Reading nanobody mutations against a fibronectin type-III domain

The target is a fibronectin type-III domain-containing protein from Aculeata, possibly just one domain of it.

Target sequence: MGGGGSVQMPTGKPIITSAHNTSATSIYLAWKAPSPDTIHGEFLGYRIGYKPRDKPHMEEKEVYIRNPAIDNHTIRNLQTYTQYLVSLQVFNPEGHGPATTISVMTDEGEVVPFNHPIPGIRPLT

Starting nanobody, numbered sequentially rather than by an antibody scheme: QLQLVESGGGLVQAGGSMRLSCAASRNINLPDMGWHRQAPGKQRELVAKIFLEYTTYADSVKGRFTISRDNTKNTVYLQMNSLKVEDTAVYYCAAISAATGYMYWGQGTQVTVSS

All structures and outcomes below are a model's predictions, and none has been checked by experiment.

Problem 1. The starting design is the first template. What does A98→G do in its CDR3 loop?

Solution. Computed binding goes down. Binder A98 rests against target R47 and H96 and hydrogen-bonds through its backbone to target Q89. Glycine keeps the bond but loses the packing, which suggests that the methyl group fills useful space. New packing between binder N29 and target E62 does not compensate, so A98 stays.

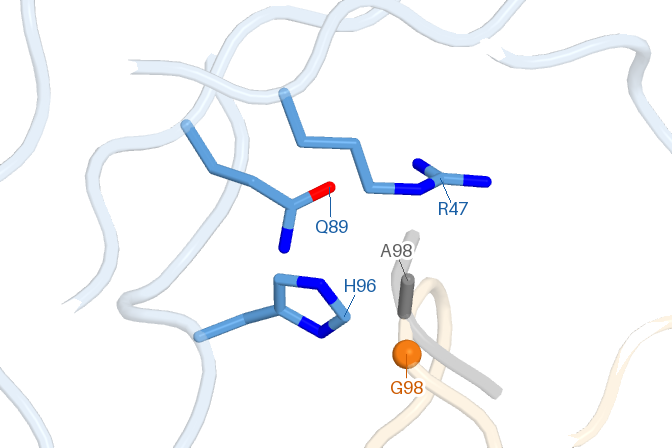
A98→G with target R47, Q89 and H96, showing the old side chain in gray, the new one in orange and target residues in blue. Here and below, any dashes link polar atoms that lie close in one sampled model; the text goes by what most predictions agree on, which may be fewer bonds.

Problem 2. How does N29→S in CDR1 compare with the template?

Solution. The mutant is more likely to bind, by the model. Asparagine and the shorter serine both hydrogen-bond to target E62, so the contacts do not explain the gain. This mutant becomes the template.

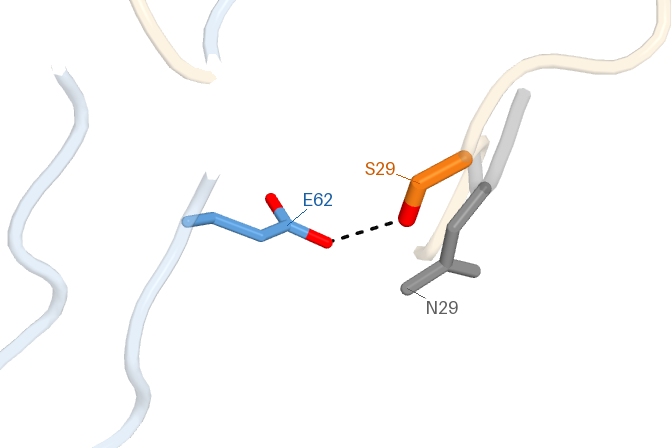
N29→S beside target E62.

Problem 3. What follows from A99→V in the binder's CDR3?

Solution. Computed binding holds about level. The alanine only grazes target R47, E60, Q89 and the target's own A99. Valine adds target S87 to these faint contacts, so its extra bulk seems tolerated but of little use. The template keeps alanine.

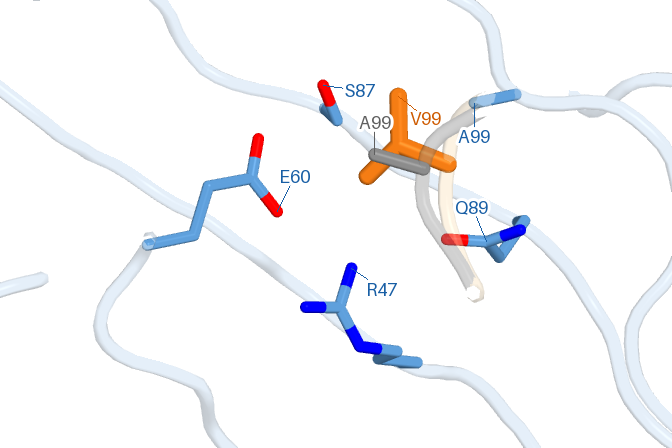
Binder A99→V among target R47, E60, S87, Q89 and A99.

Problem 4. How does the design respond to E53→H in CDR2?

Solution. The modelled interface deteriorates. The negative carboxylate of binder E53 forms a salt bridge with target R66, whereas histidine, which is mostly neutral, finds no lasting partner. Losing the charge pair is the likely cause, and the mutation is dropped.

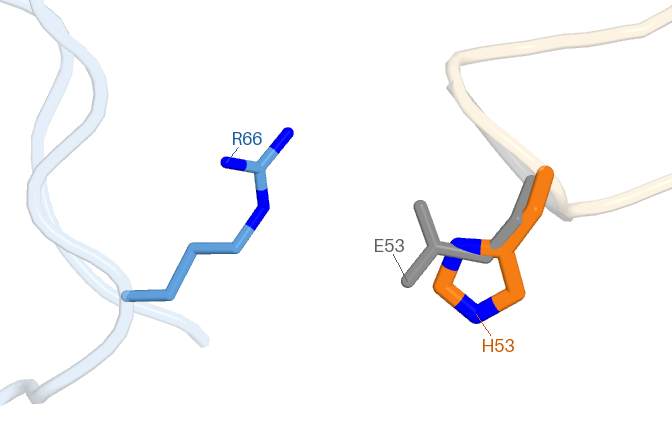
E53→H beside target R66.

Problem 5. What happens with E53→W at the same position?

Solution. Computed binding goes down sharply. Tryptophan lies against target R66 and F91, but the salt bridge is gone. Packing by a large ring is apparently no substitute for a complementary charge here. E53 stays.

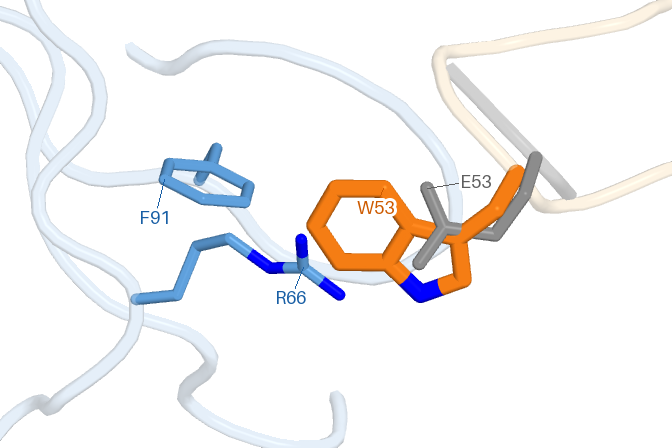
E53→W with target R66 and F91.

Problem 6. What is the effect of I28→K in CDR1?

Solution. The model makes this mutant less likely to bind. Like isoleucine, lysine leans on target E59, and it forms no salt bridge despite their opposite charges. Binder T56 gains a hydrogen bond to target E94, so the contacts offer no clear reason for the decline. The template keeps I28.

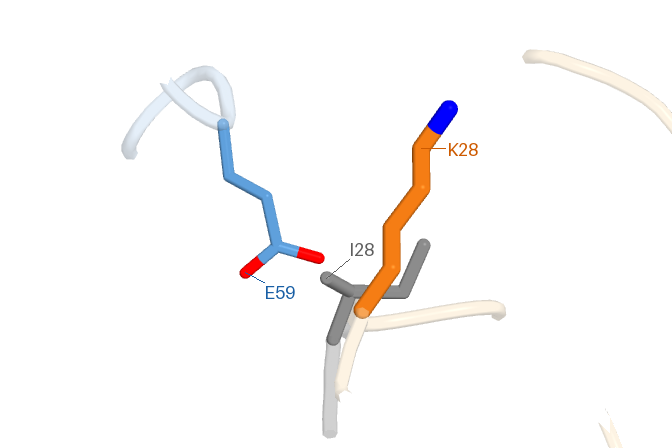
I28→K beside target E59.

Problem 7. How does E53→Y in CDR2 fare?

Solution. The mutant is far less likely to bind, by the model, which cannot place it on the target with confidence. Tyrosine lacks the charge that pairs with target R66, and as with tryptophan, its bulk may add to the cost. It is not carried forward.

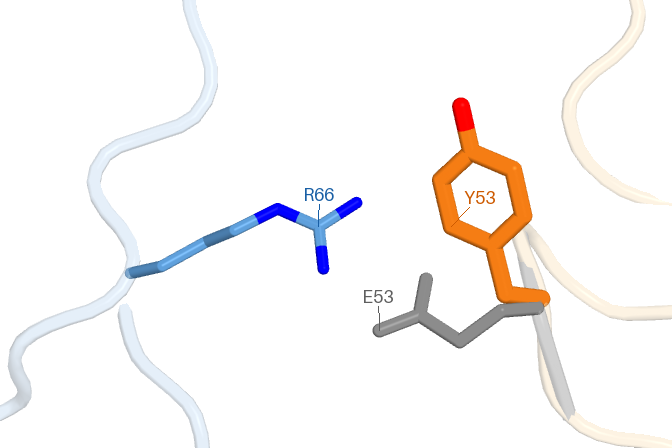
E53→Y laid onto the template's pose, with target R66.

Problem 8. What does A98→K do in CDR3?

Solution. Computed binding goes down steeply, and no reliable arrangement of the complex emerges. Alanine sits against target R47 and H96, where a long, positive side chain could both crowd the site and repel the arginine. A98 remains.

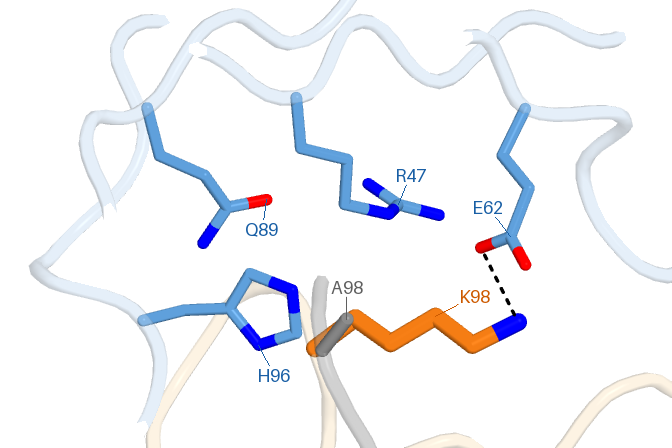
A98→K with target R47, E62, Q89 and H96.

Problem 9. What comes of S97→E in CDR3?

Solution. Computed binding goes up. Neither serine nor glutamate holds a steady contact with the target, so direct contacts cannot account for this. An effect on loop shape or longer-range electrostatics is possible. E97 joins S29 in the template.

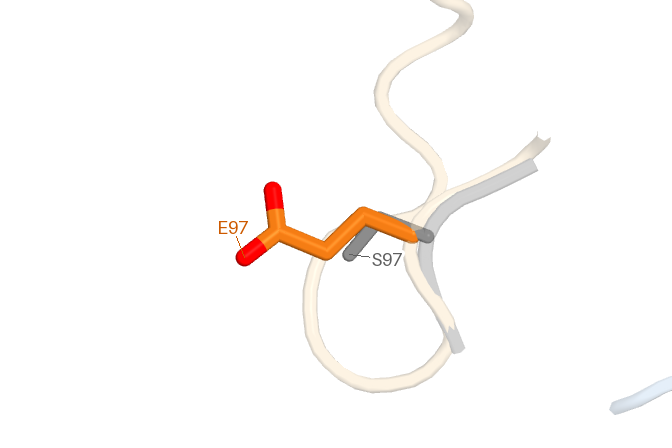
A close-up of S97→E in the binder.

Problem 10. How does E53→N in CDR2 compare with this template?

Solution. The modelled interface deteriorates. Asparagine is polar but shorter and uncharged, and it gives up the salt bridge to target R66 without settling on another contact. Polarity alone appears insufficient, and E53 is retained.

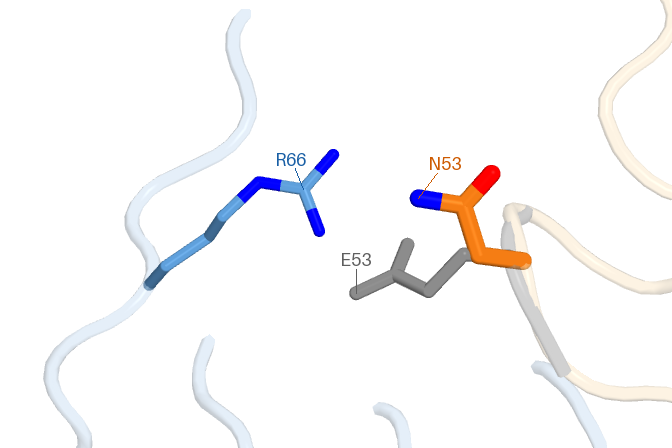
E53→N beside target R66.

Problem 11. What happens with L52→F in CDR2?

Solution. The mutant is about as likely to bind as the template, by the model. Leucine nestles against target Y64 and F91, while phenylalanine keeps only Y64. The site seems to accept another hydrophobic side chain, but with nothing gained, L52 stays.

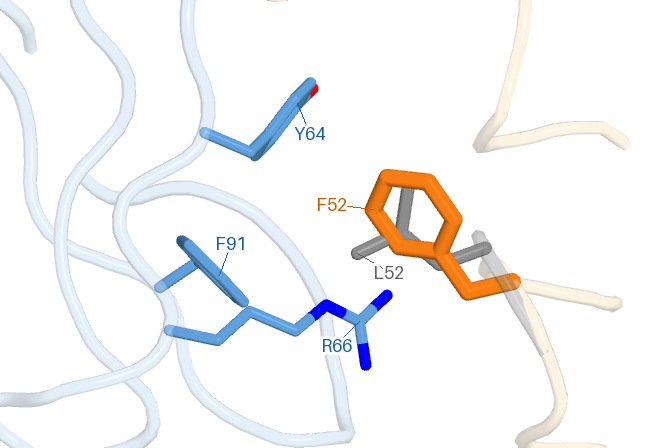
L52→F with target Y64, R66 and F91.

Problem 12. What is the effect of F51→I in CDR2?

Solution. Computed binding goes down a long way, and the mutant's placement becomes uncertain. Binder F51 spreads across target F91 and the loop residues P93, E94, G95 and H96. Isoleucine is also hydrophobic, but its smaller, branched shape probably cannot cover this surface as a flat ring does. The template keeps F51.

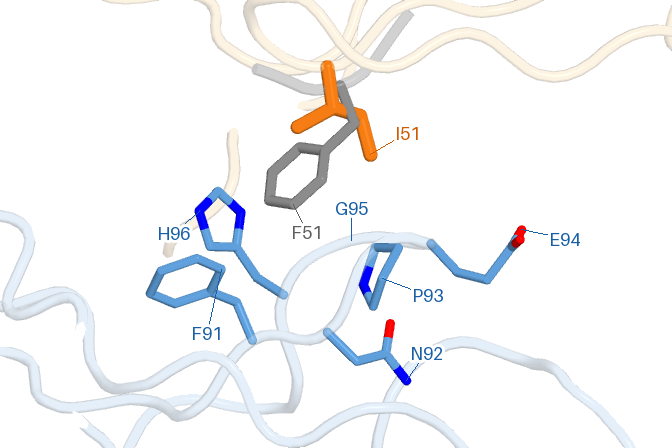
F51→I laid onto the template's pose, with target F91 through H96.

Problem 13. How does the design respond to K49→N in CDR2?

Solution. By the model, it is much less likely to bind, and no dependable complex is found. Binder K49 donates a hydrogen bond to the backbone of target E94. Asparagine may be too short to reach, and it also removes a positive charge near that acidic residue. K49 stays.

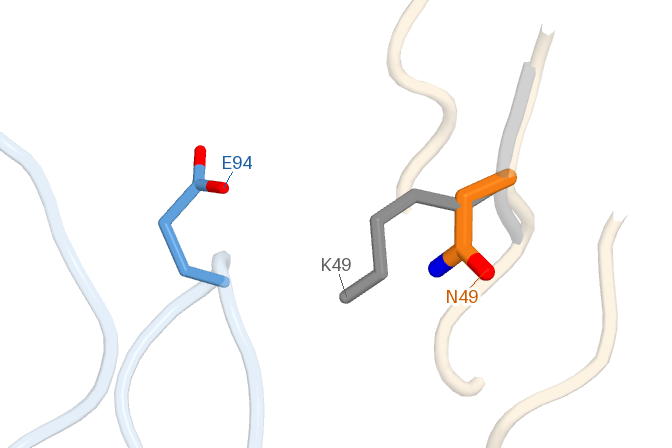
K49→N laid onto the template's pose, with target E94.

Problem 14. What follows from L52→Y in CDR2?

Solution. The modelled interface deteriorates severely. Tyrosine packs against target Y64 and hydrogen-bonds to it, but loses leucine's contact with target F91. Phenylalanine loses that contact at little cost, so suspicion falls on the added hydroxyl, which may be hard to accommodate here. The mutation is discarded.

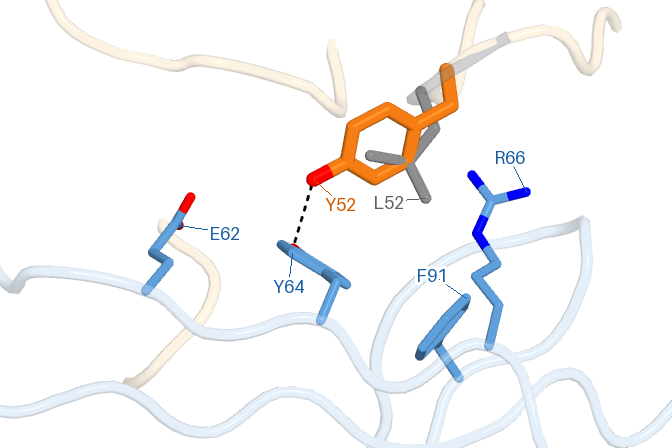
L52→Y with target E62, Y64, R66 and F91.

Problem 15. What does S29→N, restoring the starting residue in CDR1, do?

Solution. Computed binding is about unchanged, and both residues hydrogen-bond to target E62. Serine's earlier advantage does not show now that E97 is present, so it may depend on context or be less firm than it first looks. The template keeps S29.

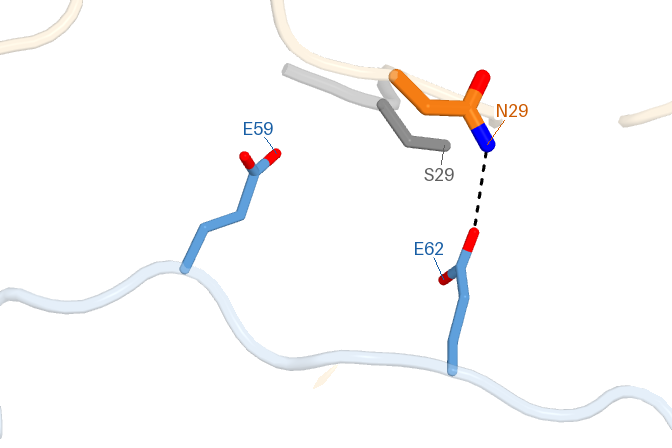
S29→N with target E59 and E62.

Problem 16. How does A98→T in CDR3 fare?

Solution. The mutant is less likely to bind, by the model. Threonine preserves the packing against target R47 and H96 and the backbone bond to target Q89, so no lost contact explains the result. Its branched side chain may fit less comfortably, and A98 is kept.

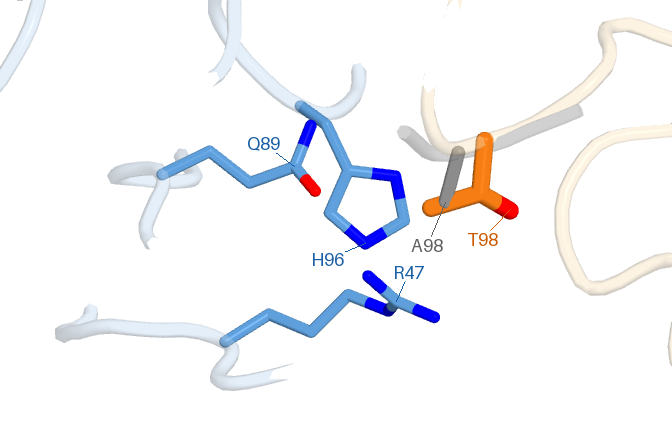
A98→T with target R47, Q89 and H96.

Problem 17. What comes of P31→R in CDR1?

Solution. The modelled interface deteriorates greatly. Proline only brushes target Y64 and H96, whereas arginine forms a salt bridge with target E59. Binder L30 and F51 gain packing against target Y64, as does binder L52 against target R66. However, binder I28 leaves target E59, binder S29 loses its bond to target E62, and binder F51 parts from target P93. The new charge pair seems to come at the price of a rearranged interface, so P31 stays.

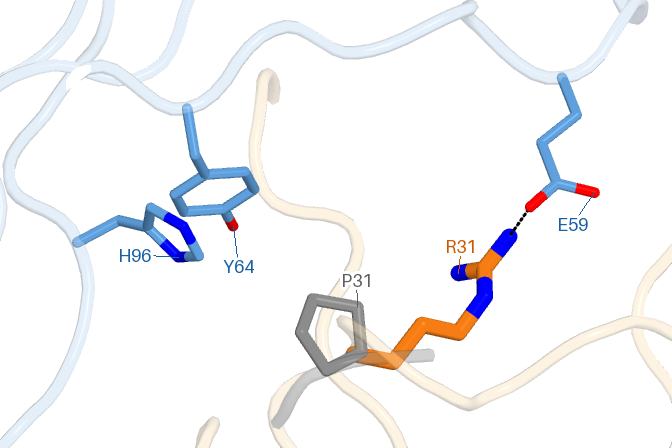
P31→R with target E59, Y64 and H96.

Problem 18. What happens with A98→Y in CDR3?

Solution. Computed binding goes down heavily, leaving no trustworthy pose. The ring is probably too large for the space alanine occupies against target R47 and H96, in keeping with the lysine and threonine mutants. The template is unchanged.

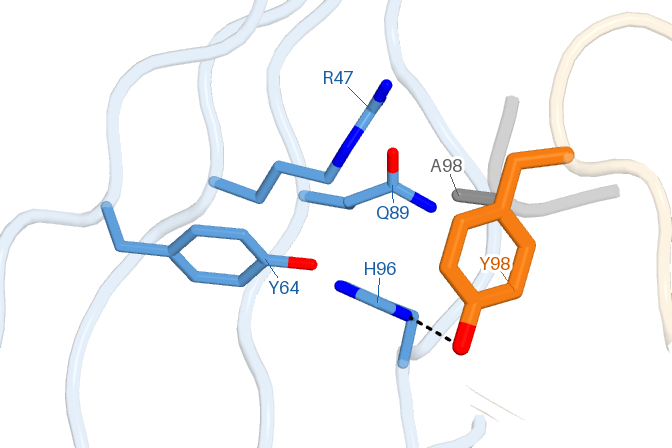
A98→Y with target R47, Y64, Q89 and H96.

Problem 19. What is the effect of T56→R in CDR2?

Solution. The modelled interface improves. Threonine scarcely reaches target E94, while the longer, positive arginine forms a salt bridge with it. Binder K49 also gains packing and a salt bridge there, which suggests that the two basic side chains hold this glutamate together. R56 is carried forward.

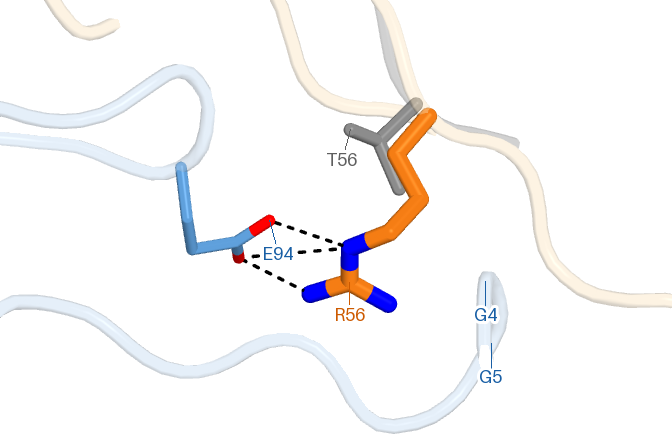
T56→R with target G4, G5 and E94.

The best design in the series combines N29→S, S97→E and T56→R. By the model it is far more likely to bind than the start, and its interface is predicted with confidence.

Final sequence: QLQLVESGGGLVQAGGSMRLSCAASRNISLPDMGWHRQAPGKQRELVAKIFLEYTRYADSVKGRFTISRDNTKNTVYLQMNSLKVEDTAVYYCAAIEAATGYMYWGQGTQVTVSS

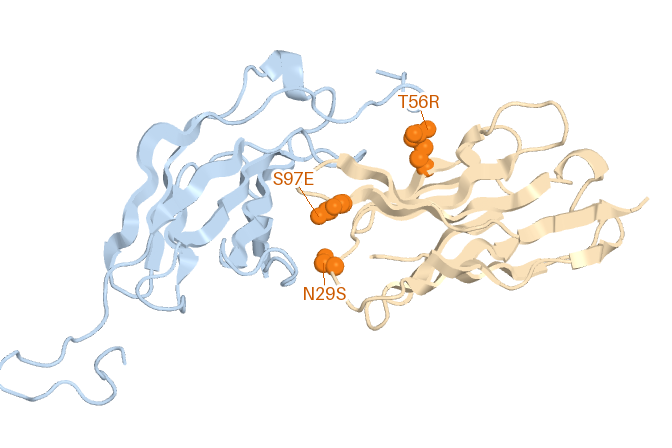
The whole final complex, with the target in pale blue, the binder in pale orange and side chains that differ from the start as orange spheres.

The predictions favor a binder whose CDR2 combines hydrophobic packing with matched charges. Aromatic F51 covers the target surface from F91 to H96, and position 52 takes leucine or phenylalanine against target Y64. Binder E53 supplies a negative charge for target R66, while the long, positive K49 and R56 meet target E94. Binder Y54 rests on target L44 and P93, although no mutant tests its importance.

In CDR3, the predictions favor alanine at 98, where glycine seems too small and the larger residues tried too bulky. Glutamate is preferred at 97 for reasons the contacts do not reveal, and binder position 99 accepts alanine or valine. In CDR1, they favor keeping P31, I28 against target E59, and serine or asparagine at 29 to hydrogen-bond with target E62.

The changes to avoid, by the model, are removing the charge at binder position 49 or 53, trading the ring at 51 for isoleucine, and placing tyrosine at 52 or a large side chain at 98. Added positive charge is predicted to help at 56, opposite target E94, but lysine at 28 and arginine at 31, both near target E59, lower computed binding.